# Fitting an antibody to ribosome-binding factor A

How do you grip a surface where oily and charged side chains lie side by side? This site on ribosome-binding factor A from Helicobacter pylori mixes leucines and aromatic rings with glutamates and lysines. Covering the first kind is usually favourable, but stripping water from the second carries a cost.

The target sequence is: MNAHKERLESNLLELLQEALASLNDGELNSLSVTKVECSKGKHHAYVFVLSSDHKILSKLKKAEGLIRQFVLQASGWFKCPKLSFVLDNSLEKQLRLDAIFNEIAKGKGND

The starting antibody Fv is: VH: QVQLLQSGAELVRPGSSVKISCKASGYTFTNYYIHWVKQRPGQGLEWIGQIFPGSGRAHYNGNFRDKATLTADKSSSTAYMHLSSLTSEDSAVYFCARPTVTKGKTAYWGQGTLVTVSA VL: DIQMTQSPASLSVSVGETVTITCRASENIDDELIWYQQKQGKSPQLLVYAADKLADGVPSRFSGSGSGTQYSLKINSLQSEDFGSYYCQHHSLEESTFGAGTKLEIK

Here is the predicted structure of the unmutated complex.
């Protein structure tokens, strides 16, 4: 419905992915951004990164300034929202579900 | 020195297509959007769209979605705009541009490419 | 989409006069506005970014102002090199739109 908001979030996701890739930190430069949710007025954005390691969040917070600087330089945009990084652990959840189903199948198959 | 160097003038027939190039130098090509702008003789500027060379993803003004296709070649640091199904309305100077940086640097524009669509 | 209404379409003025050019956005654009100068046969040149910040090398007789939906470019003590066309542009990550332009001519 709101094509402008979707375009903003999609473009911001793309820039954030490139910003992370540009960092000299091997843990940060391999992260995948899975979702961006931008607030009204573009003051704040949630940035979802594919990881189950909570230590990544403190590293991302320390790197926020460099990440935001990349976004501003790349886009020519005059403002970049404050970034709150959130773990997206959906891959881990899916793998855990697969493991649970595998155990159930073994029980059904009994020998 | 940042430079955007565009291909030369094109004289083409209606119904054909044209591909304009914009070669970037003096900066990291993959890290900045390239914008494309149309200007018909004696008229104002019209934004066509933008491409991020790092991803190859482009976004268009709705008026140009069926007219223009933006691409980028990372290996040659060159952005391209393909214009299809040309009519006299497409006769214009076309610019590529890299947007300004936030700390007051000058904006960088190509020199423009004149496209003339002539029967 | 955001529309930019620029006025006036043209001005005929003398060297030394003060000129104001305006742009109105169809909705709040939160200072995401650029001013360009374009000389005949040349590429546009940046004057102002973020509504009120002068680009490097731009003389201090140029100034930008405004907020929300109303923005202005002011040229104090016009010089002979200031004649040409002026454009506002809404520039954001998600879209871009130019005003129709203002031709500034010598009287």
């Amino acid at each position: 419905m709101n094509a402008h908001k979707e375009r903003l979030e999609s473009n911001l996701l793309e820039l954030l992915q490139e910003a992370l890739a540009s960092l000299n930190d091997g843990e940060l430069n391999s992260l995948s951004v899975t979702k961006v949710e931008c607030s009204k007025g573009k003051h704040h954005a949630y940035v979802f990164v594919l990881s189950s390691d909570h230590k990544i969040l403190s590293k991302l917070k320390k790197a926020e300034g460099l990440i935001r600087q990349f976004v501003l330089q790349a886009s020519g945009w005059f403002k970049c929202p404050k970034l709150s990084f959130v773990l997206d652990n959906s891959l881990e959840k899916q793998l855990r579900l697969d493991a649970i189903f595998n155990e159930i199948a073994k029980g059904k198959g009994n020998d | 020195q940042v430079q955007l160097l565009q291909s030369g003038a094109e004289l083409v027939r209606p119904g054909s297509s044209v591909k304009i190039s914009c070669k970037a130098s003096g900066y990291t090509f993959t890290n900045y959007y390239i914008h494309w702008v149309k200007q018909r003789p004696g008229q104002g500027l019209e934004w066509i769209g933008q491409i991020f060379p790092g991803s190859g993803r482009a976004h268009y003004n709705g008026n140009f979605r069926d007219k223009a296709t933006l691409t980028a070649d990372k290996s040659s640091s060159t952005a391209y705009m393909h214009l299809s199904s040309l009519t006299s309305e497409d006769s214009a100077v076309y610019f590529c541009a890299r947007p300004t940086v936030t700390k007051g640097k000058t904006a960088y524009w190509g020199q423009g490419t004149l496209v003339t669509v002539s029967a | 989409d955001i529309q930019m209404t620029q006025s006036p379409a043209s001005l005929s003025v003398s060297v030394g006069e003060t000129v104001t050019i305006t742009c109105r956005a169809s909705e709040n654009i939160d200072d995401e506005l650029i001013w360009y100068q374009q000389k005949q046969g040349k590429s546009p040149q940046l004057l102002v970014y973020a509504a009120d910040k002068l680009a490097d090398g731009v003389p201090s007789r140029f100034s930008g102002s405004g907020s929300g939906t109303q923005y202005s470019l002011k040229i104090n003590s016009l010089q002979s090199e200031d004649f040409g066309s002026y454009y506002c542009q809404h520039h954001s990550l998600e879209e871009s739109t130019f005003g129709a332009g203002t031709k500034l001519e010598i009287k």

Every structure and binding outcome here is a computed prediction, with nothing measured. Numbering runs sequentially along each chain and follows no antibody scheme. Antibody residues are marked heavy-chain or light-chain, and all others belong to the target.

## The light-chain CDR3 and its neighbours

Light-chain Glu94, in CDR3, lies against the target's Arg7 and Leu8, hydrogen-bonds to Arg7 through its backbone, and forms a salt bridge with Lys42. Do you think light-chain Glu94Tyr leaves the target more firmly bound than the starting design does?

No, the predicted hold is far weaker. The candidate has no reliable pose, so we can only infer that losing the charge, adding a bulky ring, or both are responsible.

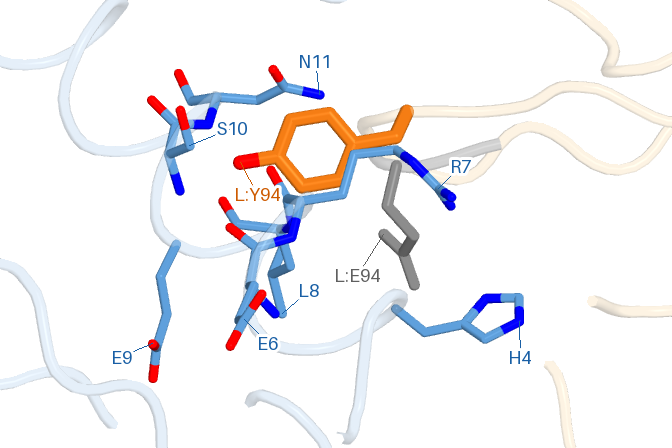
Light-chain Glu94Tyr is overlaid on the earlier pose near Arg7 and Leu8, with the old side chain gray, the new one orange and target residues blue. Dashes in these pictures mark polar contacts in a single prediction; the description keeps to bonds found in a majority of the models.

Heavy-chain Arg57 in CDR2 pairs with Glu14, light-chain Ala50 in CDR2 touches Phe78, and light-chain Ser92 in CDR3 grazes Lys42 and Trp77. Would you expect heavy-chain Arg57Tyr + light-chain Ala50Tyr + light-chain Ser92Ile to destabilise the complex?

Yes, it is predicted to be greatly destabilised, and its new contacts cannot be placed with confidence. Enlarging two small residues may crowd the interface, but no single edit can be blamed.

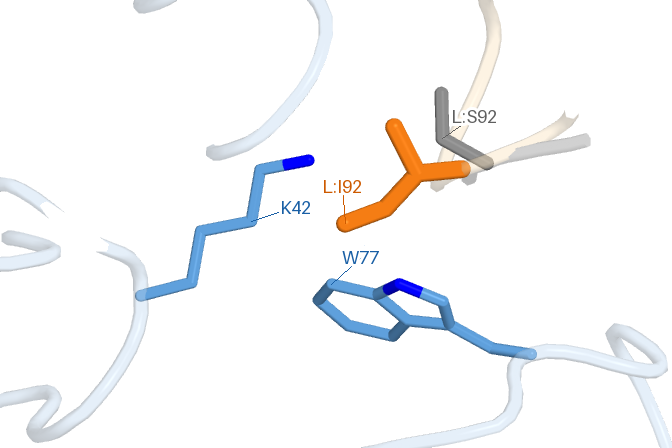
Light-chain Ser92Ile is overlaid on the earlier pose beside Lys42 and Trp77.

Heavy-chain Pro99, in CDR3, rests on Ser75 and Gly76, while light-chain Glu94 still pairs with Lys42. Does heavy-chain Pro99Ser + light-chain Glu94His favour binding or disfavour it?

The prediction is that it disfavours binding, again with no dependable pose. Serine lacks proline's rigidity and histidine lacks glutamate's negative charge, and either loss could matter. We keep the starting design.

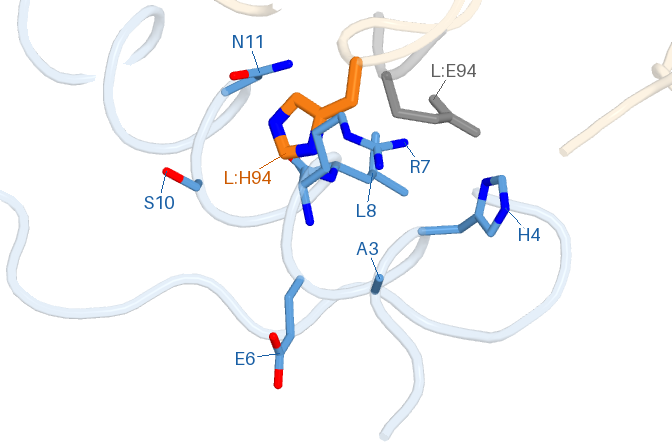
Light-chain Glu94His is overlaid on the earlier pose near His4, Arg7 and Leu8.

## Along the target's first helix

Heavy-chain Asn31, in CDR1, touches Phe70. In CDR2, heavy-chain Phe52 contacts Leu15, Glu18, Phe70 and Ala74, and heavy-chain Ser55 hydrogen-bonds to Glu14. Is binding worse or better with heavy-chain Asn31Arg + Phe52Tyr + Ser55Val?

Predicted binding is better, and this becomes the best design so far. The arginine still touches Phe70, the tyrosine keeps Leu15 and Glu18, and the valine lies against Glu14 and Glu18. Glutamate has a nonpolar stem that valine may cover well, though the three edits share the credit.

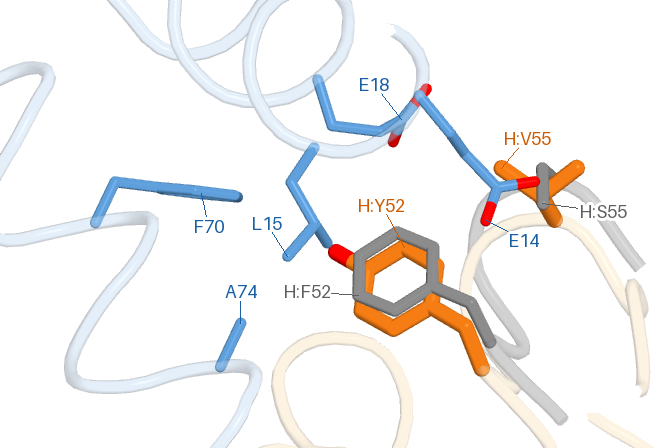
Heavy-chain Phe52Tyr + Ser55Val is shown with Glu14, Leu15, Glu18, Phe70 and Ala74.

Heavy-chain Arg57 now hydrogen-bonds to Asn11 as well as forming its salt bridge with Glu14. What is your guess: does heavy-chain Arg57Ser hold the target more firmly than the best design so far?

Yes, more firmly in the model, and we carry it forward. Serine hydrogen-bonds to Glu14. A salt bridge does not always repay the cost of dehydrating and immobilising a long side chain, so a short hydroxyl may engage this glutamate more cheaply.

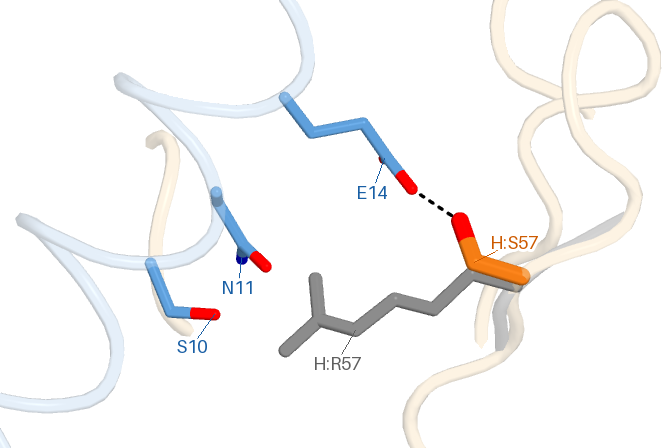
Heavy-chain Arg57Ser is shown with Ser10, Asn11 and Glu14.

Return to light-chain Glu94, which lies along Arg7 and Leu8 and pairs with Lys42. Would you expect light-chain Glu94Gln to destabilise the complex?

Yes, the computed loss of stability is large. Glutamine still contacts Arg7 and Leu8 and even hydrogen-bonds to His4, but the salt bridge is gone. Since the two side chains are nearly the same shape, the negative charge is probably what counts.

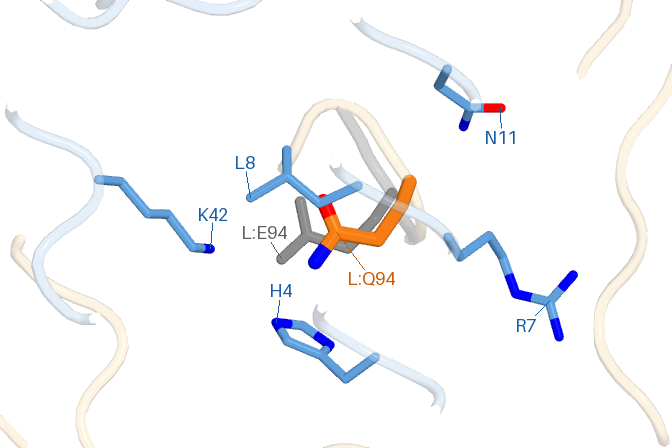
Light-chain Glu94Gln is shown with His4, Arg7, Leu8, Asn11 and Lys42.

## The heavy-chain CDR1 and CDR2

Heavy-chain Phe29 and heavy-chain Ile34 sit in CDR1 and make no lasting contact with the target. Does heavy-chain Phe29Leu + Ile34Leu favour binding or disfavour it?

It is predicted to favour binding, and both edits stay. Neither leucine settles against the target, although light-chain Leu93 regains a contact with Leu15 that it had at the start. A shift in the antibody's internal packing is possible, but the local contacts do not explain the gain.

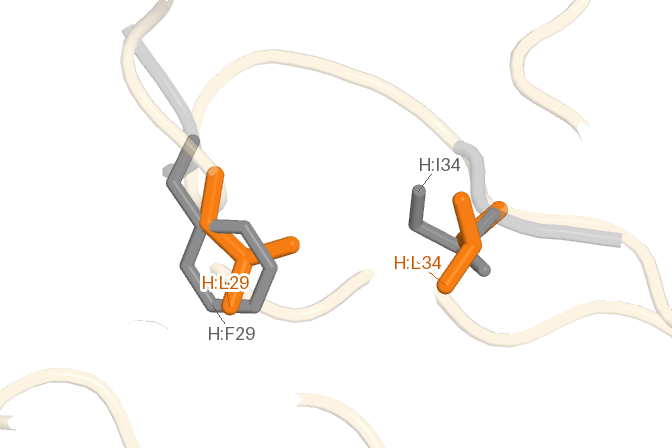
Heavy-chain Phe29Leu + Ile34Leu is shown with no target residue near enough to draw.

Heavy-chain Ser57 offers its hydrogen bond to Glu14. Is binding worse or better with heavy-chain Ser57Gly?

Modelled binding is worse. Glycine scarcely reaches Glu14, and the hydrogen bond disappears. Serine's advantage therefore seems to involve its hydroxyl as well as its small size, and glycine may also loosen the loop.

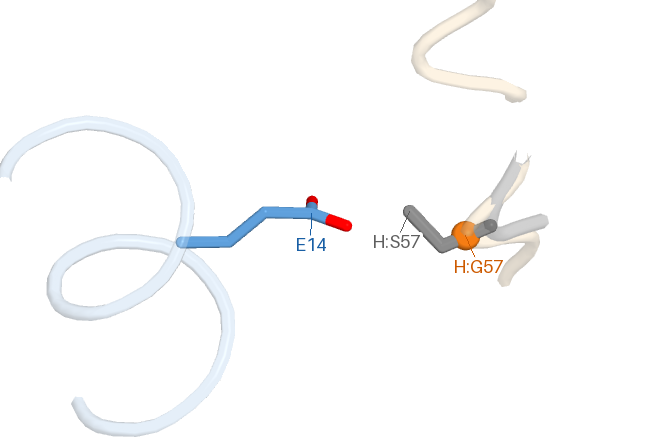
Heavy-chain Ser57Gly is shown beside Glu14.

## Around the target's Phe78

Light-chain Ile34, in CDR1, sits against Phe78. Would you say light-chain Ile34Phe leaves the target more firmly bound?

No, less firmly, by prediction. The new ring still meets Phe78, and light-chain Glu32 gains a salt bridge with Lys79. However, light-chain His91 loses both its contact with Phe78 and its hydrogen bond to the Gly76 backbone, which suggests that the larger ring disturbs its neighbours' fit.

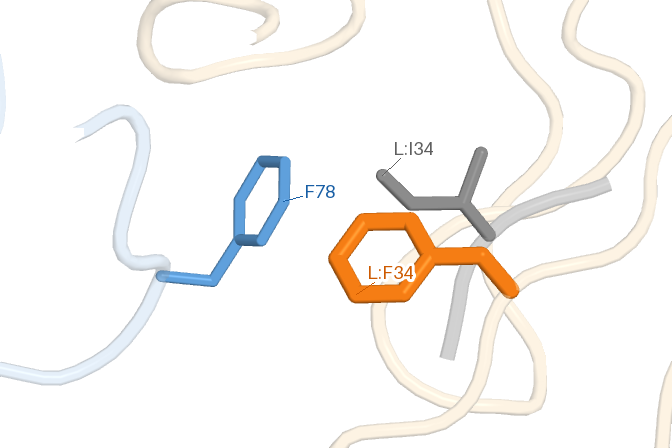
Light-chain Ile34Phe is shown beside Phe78.

Heavy-chain Arg31 now only brushes Ala74. Light-chain Tyr49, a framework residue, leans on Phe78, and light-chain Glu95 in CDR3 hydrogen-bonds to His4. Should we expect heavy-chain Arg31Tyr + light-chain Tyr49Ile + light-chain Glu95Lys to destabilise the complex?

Yes, severely, according to the model. The new tyrosine brushes Ala74, the isoleucine touches Phe78, and the lysine meets His4 without a hydrogen bond. Reversing a charge near the target's Arg7 and removing a ring beside Phe78 are both plausible costs, which this candidate cannot separate.

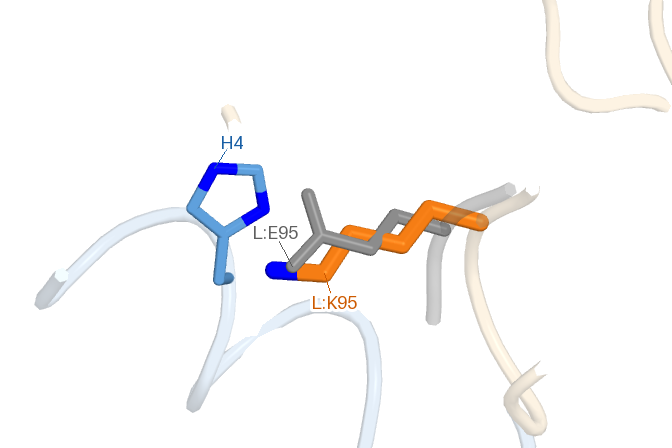
Light-chain Glu95Lys is shown beside His4.

Heavy-chain Val55 covers Glu14 and Glu18, and heavy-chain Thr100 in CDR3 skims Gly76 and Phe78. Light-chain His91, in CDR3, touches Phe78 and hydrogen-bonds to the Gly76 backbone. Does heavy-chain Val55Ser + heavy-chain Thr100Ser + light-chain His91Phe favour binding or disfavour it?

Neither, it seems: predicted binding is about the same, and the edits are not kept. Heavy-chain Ser55 hydrogen-bonds to Glu14, heavy-chain Ser100 skims Gly76, and the phenylalanine rests on Gly76 and Phe78 without the hydrogen bond. Light-chain Leu93 loses Leu15. These changes may each be small, or they may cancel.

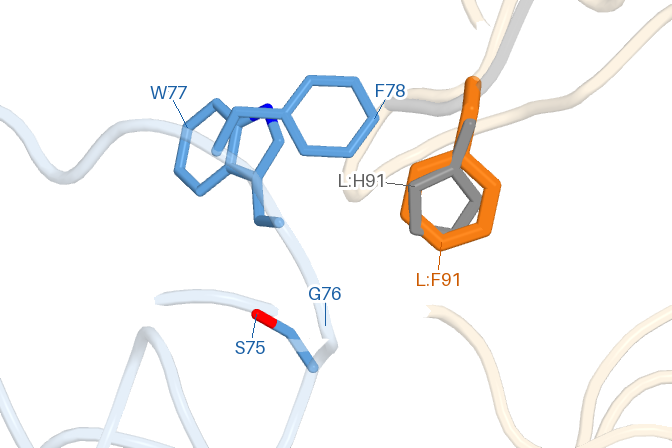
Light-chain His91Phe is shown with Ser75, Gly76, Trp77 and Phe78.

## The edge by the target's Gln73 and Glu18

In CDR1, heavy-chain Arg31 hardly reaches Ala74, while heavy-chain Tyr32 lies across Gln73 and Ala74. Is binding worse or better with heavy-chain Arg31Asn + Tyr32Lys?

It is computed to be worse. The asparagine touches Phe70, the lysine keeps only Gln73, and light-chain Leu93 loses Leu15. The missing ring may be the cause, although the paired edits leave that open.

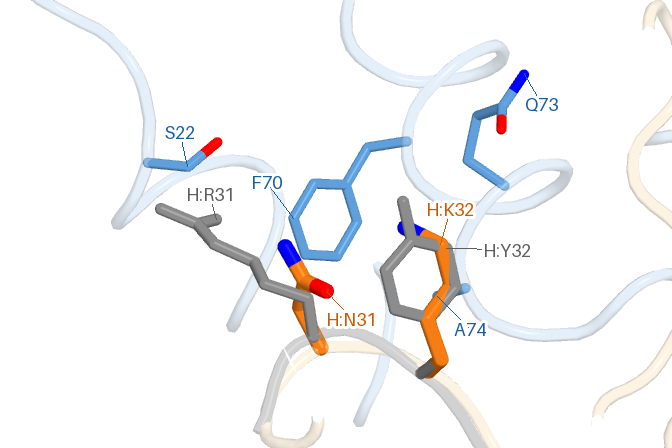
Heavy-chain Arg31Asn + Tyr32Lys is shown with Ser22, Phe70, Gln73 and Ala74.

Heavy-chain Gly54, in CDR2, has no persistent contact with the target. Do you suppose heavy-chain Gly54Ile gives a firmer hold than the best design so far?

Yes, the predicted hold is firmer, and the edit is kept. Isoleucine reaches Glu18, taking over that contact from heavy-chain Val55. It may cover the glutamate's stem more fully than the valine can.

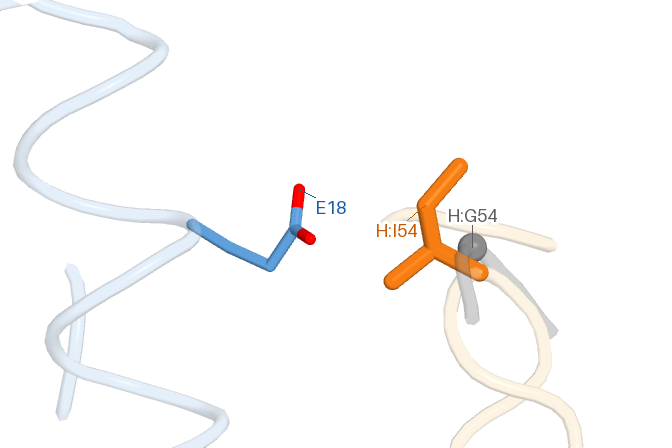
Heavy-chain Gly54Ile is shown beside Glu18.

## The flanks at the target's Lys42 and Gln73

Light-chain Glu32, in CDR1, forms a salt bridge with Lys42, hydrogen-bonds to Trp77 and lies against Lys79. Would you expect light-chain Glu32Ser to destabilise the complex?

Yes, the predicted destabilisation is large, and no trustworthy pose emerges. Serine is neutral and probably too short to replace an acid that reaches both a lysine and a tryptophan.

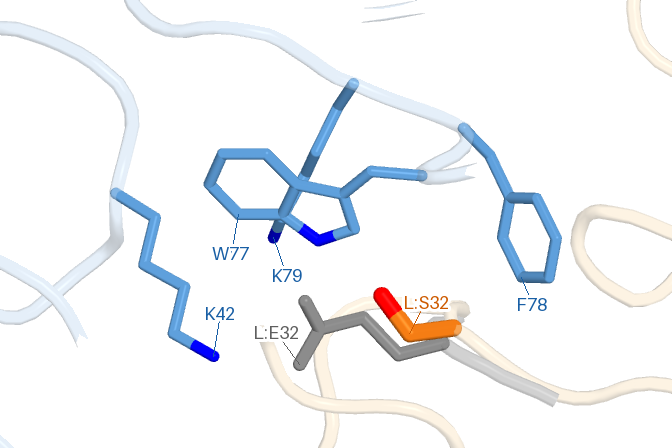
Light-chain Glu32Ser is overlaid on the earlier pose with Lys42, Trp77, Phe78 and Lys79.

Heavy-chain Tyr32 still spans Gln73 and Ala74. Does heavy-chain Tyr32Lys on its own favour binding or disfavour it?

It strongly disfavours binding in the model. Lysine makes only glancing contact with those residues, and light-chain His91 loses its hydrogen bond to Gly76. Heavy-chain Arg31 gains a salt bridge with Glu18 and a contact with Phe70, but these do not compensate. The broad ring likely provides support that a flexible chain cannot.

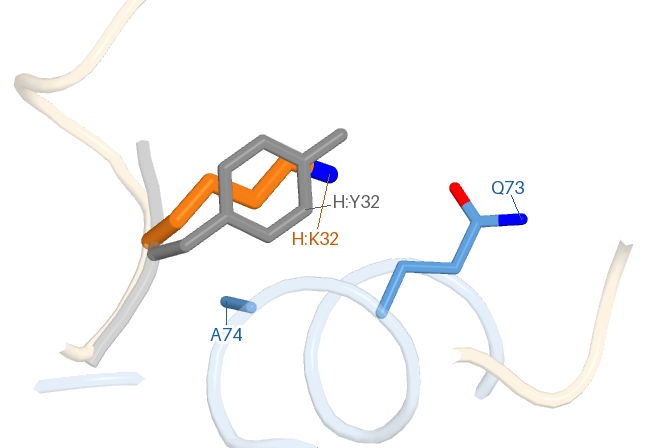
Heavy-chain Tyr32Lys is shown with Gln73 and Ala74.

Light-chain Ser92 sits just within reach of Lys42 and Trp77. Is binding worse or better with light-chain Ser92Val?

Predicted binding is far worse. Valine only grazes Trp77. Light-chain Glu32 loses its close packing with Lys42 and meets Phe78, while light-chain Glu95 gains a salt bridge with Arg7. A branched nonpolar group may disturb the polar cluster around Lys42, though the contacts hardly explain so large a loss.

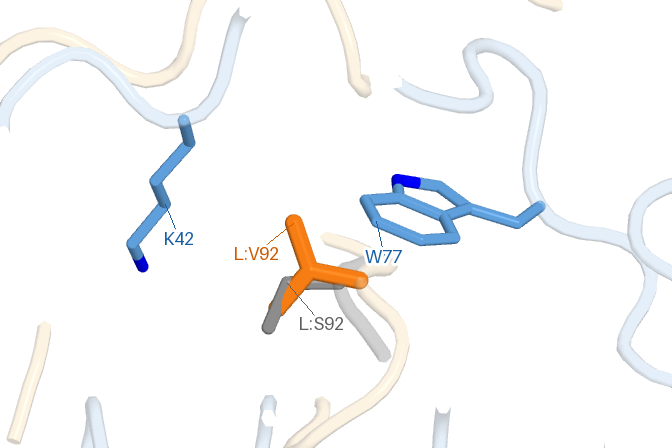
Light-chain Ser92Val is shown with Lys42 and Trp77.

Heavy-chain Tyr32 covers Gln73 and Ala74, light-chain Tyr49 meets Phe78, and light-chain Glu94 contacts His4, Arg7 and Leu8 while pairing with Lys42. Would you expect heavy-chain Tyr32Arg + light-chain Tyr49Phe + light-chain Glu94Gly to leave the target more firmly bound?

No, the modelled hold is far weaker. The arginine hydrogen-bonds to the Gln73 backbone but loses Ala74, the phenylalanine keeps Phe78, and the glycine merely skims Arg7 and Asn11. Elsewhere, heavy-chain Tyr33 and heavy-chain Gln50 gain hydrogen bonds to Asn11, while light-chain Asp30 loses a salt bridge with Lys79. The earlier single edits point to the lost ring and lost acid as likely causes.

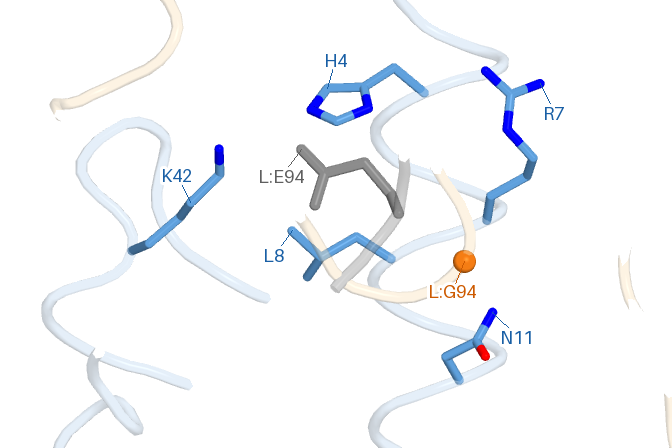
Light-chain Glu94Gly is shown with His4, Arg7, Leu8, Asn11 and Lys42.

## The whole interface

The best design overall carries heavy-chain Phe29Leu + Asn31Arg + Ile34Leu + Phe52Tyr + Gly54Ile + Ser55Val + Arg57Ser, with the light chain unchanged. It is predicted to bind far better than the start, and its interface is modelled with confidence.

Its sequence is: VH: QVQLLQSGAELVRPGSSVKISCKASGYTLTRYYLHWVKQRPGQGLEWIGQIYPIVGSAHYNGNFRDKATLTADKSSSTAYMHLSSLTSEDSAVYFCARPTVTKGKTAYWGQGTLVTVSA VL: DIQMTQSPASLSVSVGETVTITCRASENIDDELIWYQQKQGKSPQLLVYAADKLADGVPSRFSGSGSGTQYSLKINSLQSEDFGSYYCQHHSLEESTFGAGTKLEIK

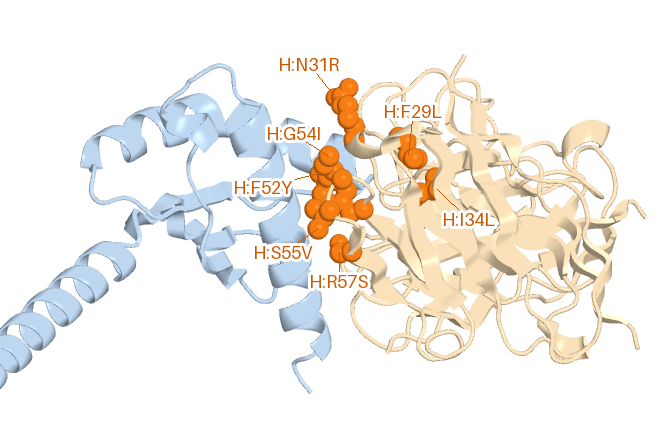
The final complex is shown with the target pale blue, the antibody pale orange, and side chains that differ from the start as orange spheres.

So what does this target want? The predictions favour acids facing Lys42, supplied by light-chain Glu32 and light-chain Glu94, with small light-chain Ser92 nearby. They also favour the ring of heavy-chain Tyr32 over Gln73 and Ala74, and light-chain Ile34 in preference to a larger ring beside Phe78. Light-chain Leu93 and heavy-chain Tyr33 cover the target's leucines, though neither is tested by an edit.

At Glu14 and Glu18, the predictions favour a short hydrogen-bond donor, heavy-chain Ser57, and nonpolar cover from heavy-chain Ile54. Opposite charge thus appears dispensable at Glu14 but important at Lys42.

They argue against removing either acid facing Lys42, putting a branched nonpolar residue at light-chain position 92, crowding Phe78, or trading heavy-chain Tyr32 for a flexible, positively charged side chain.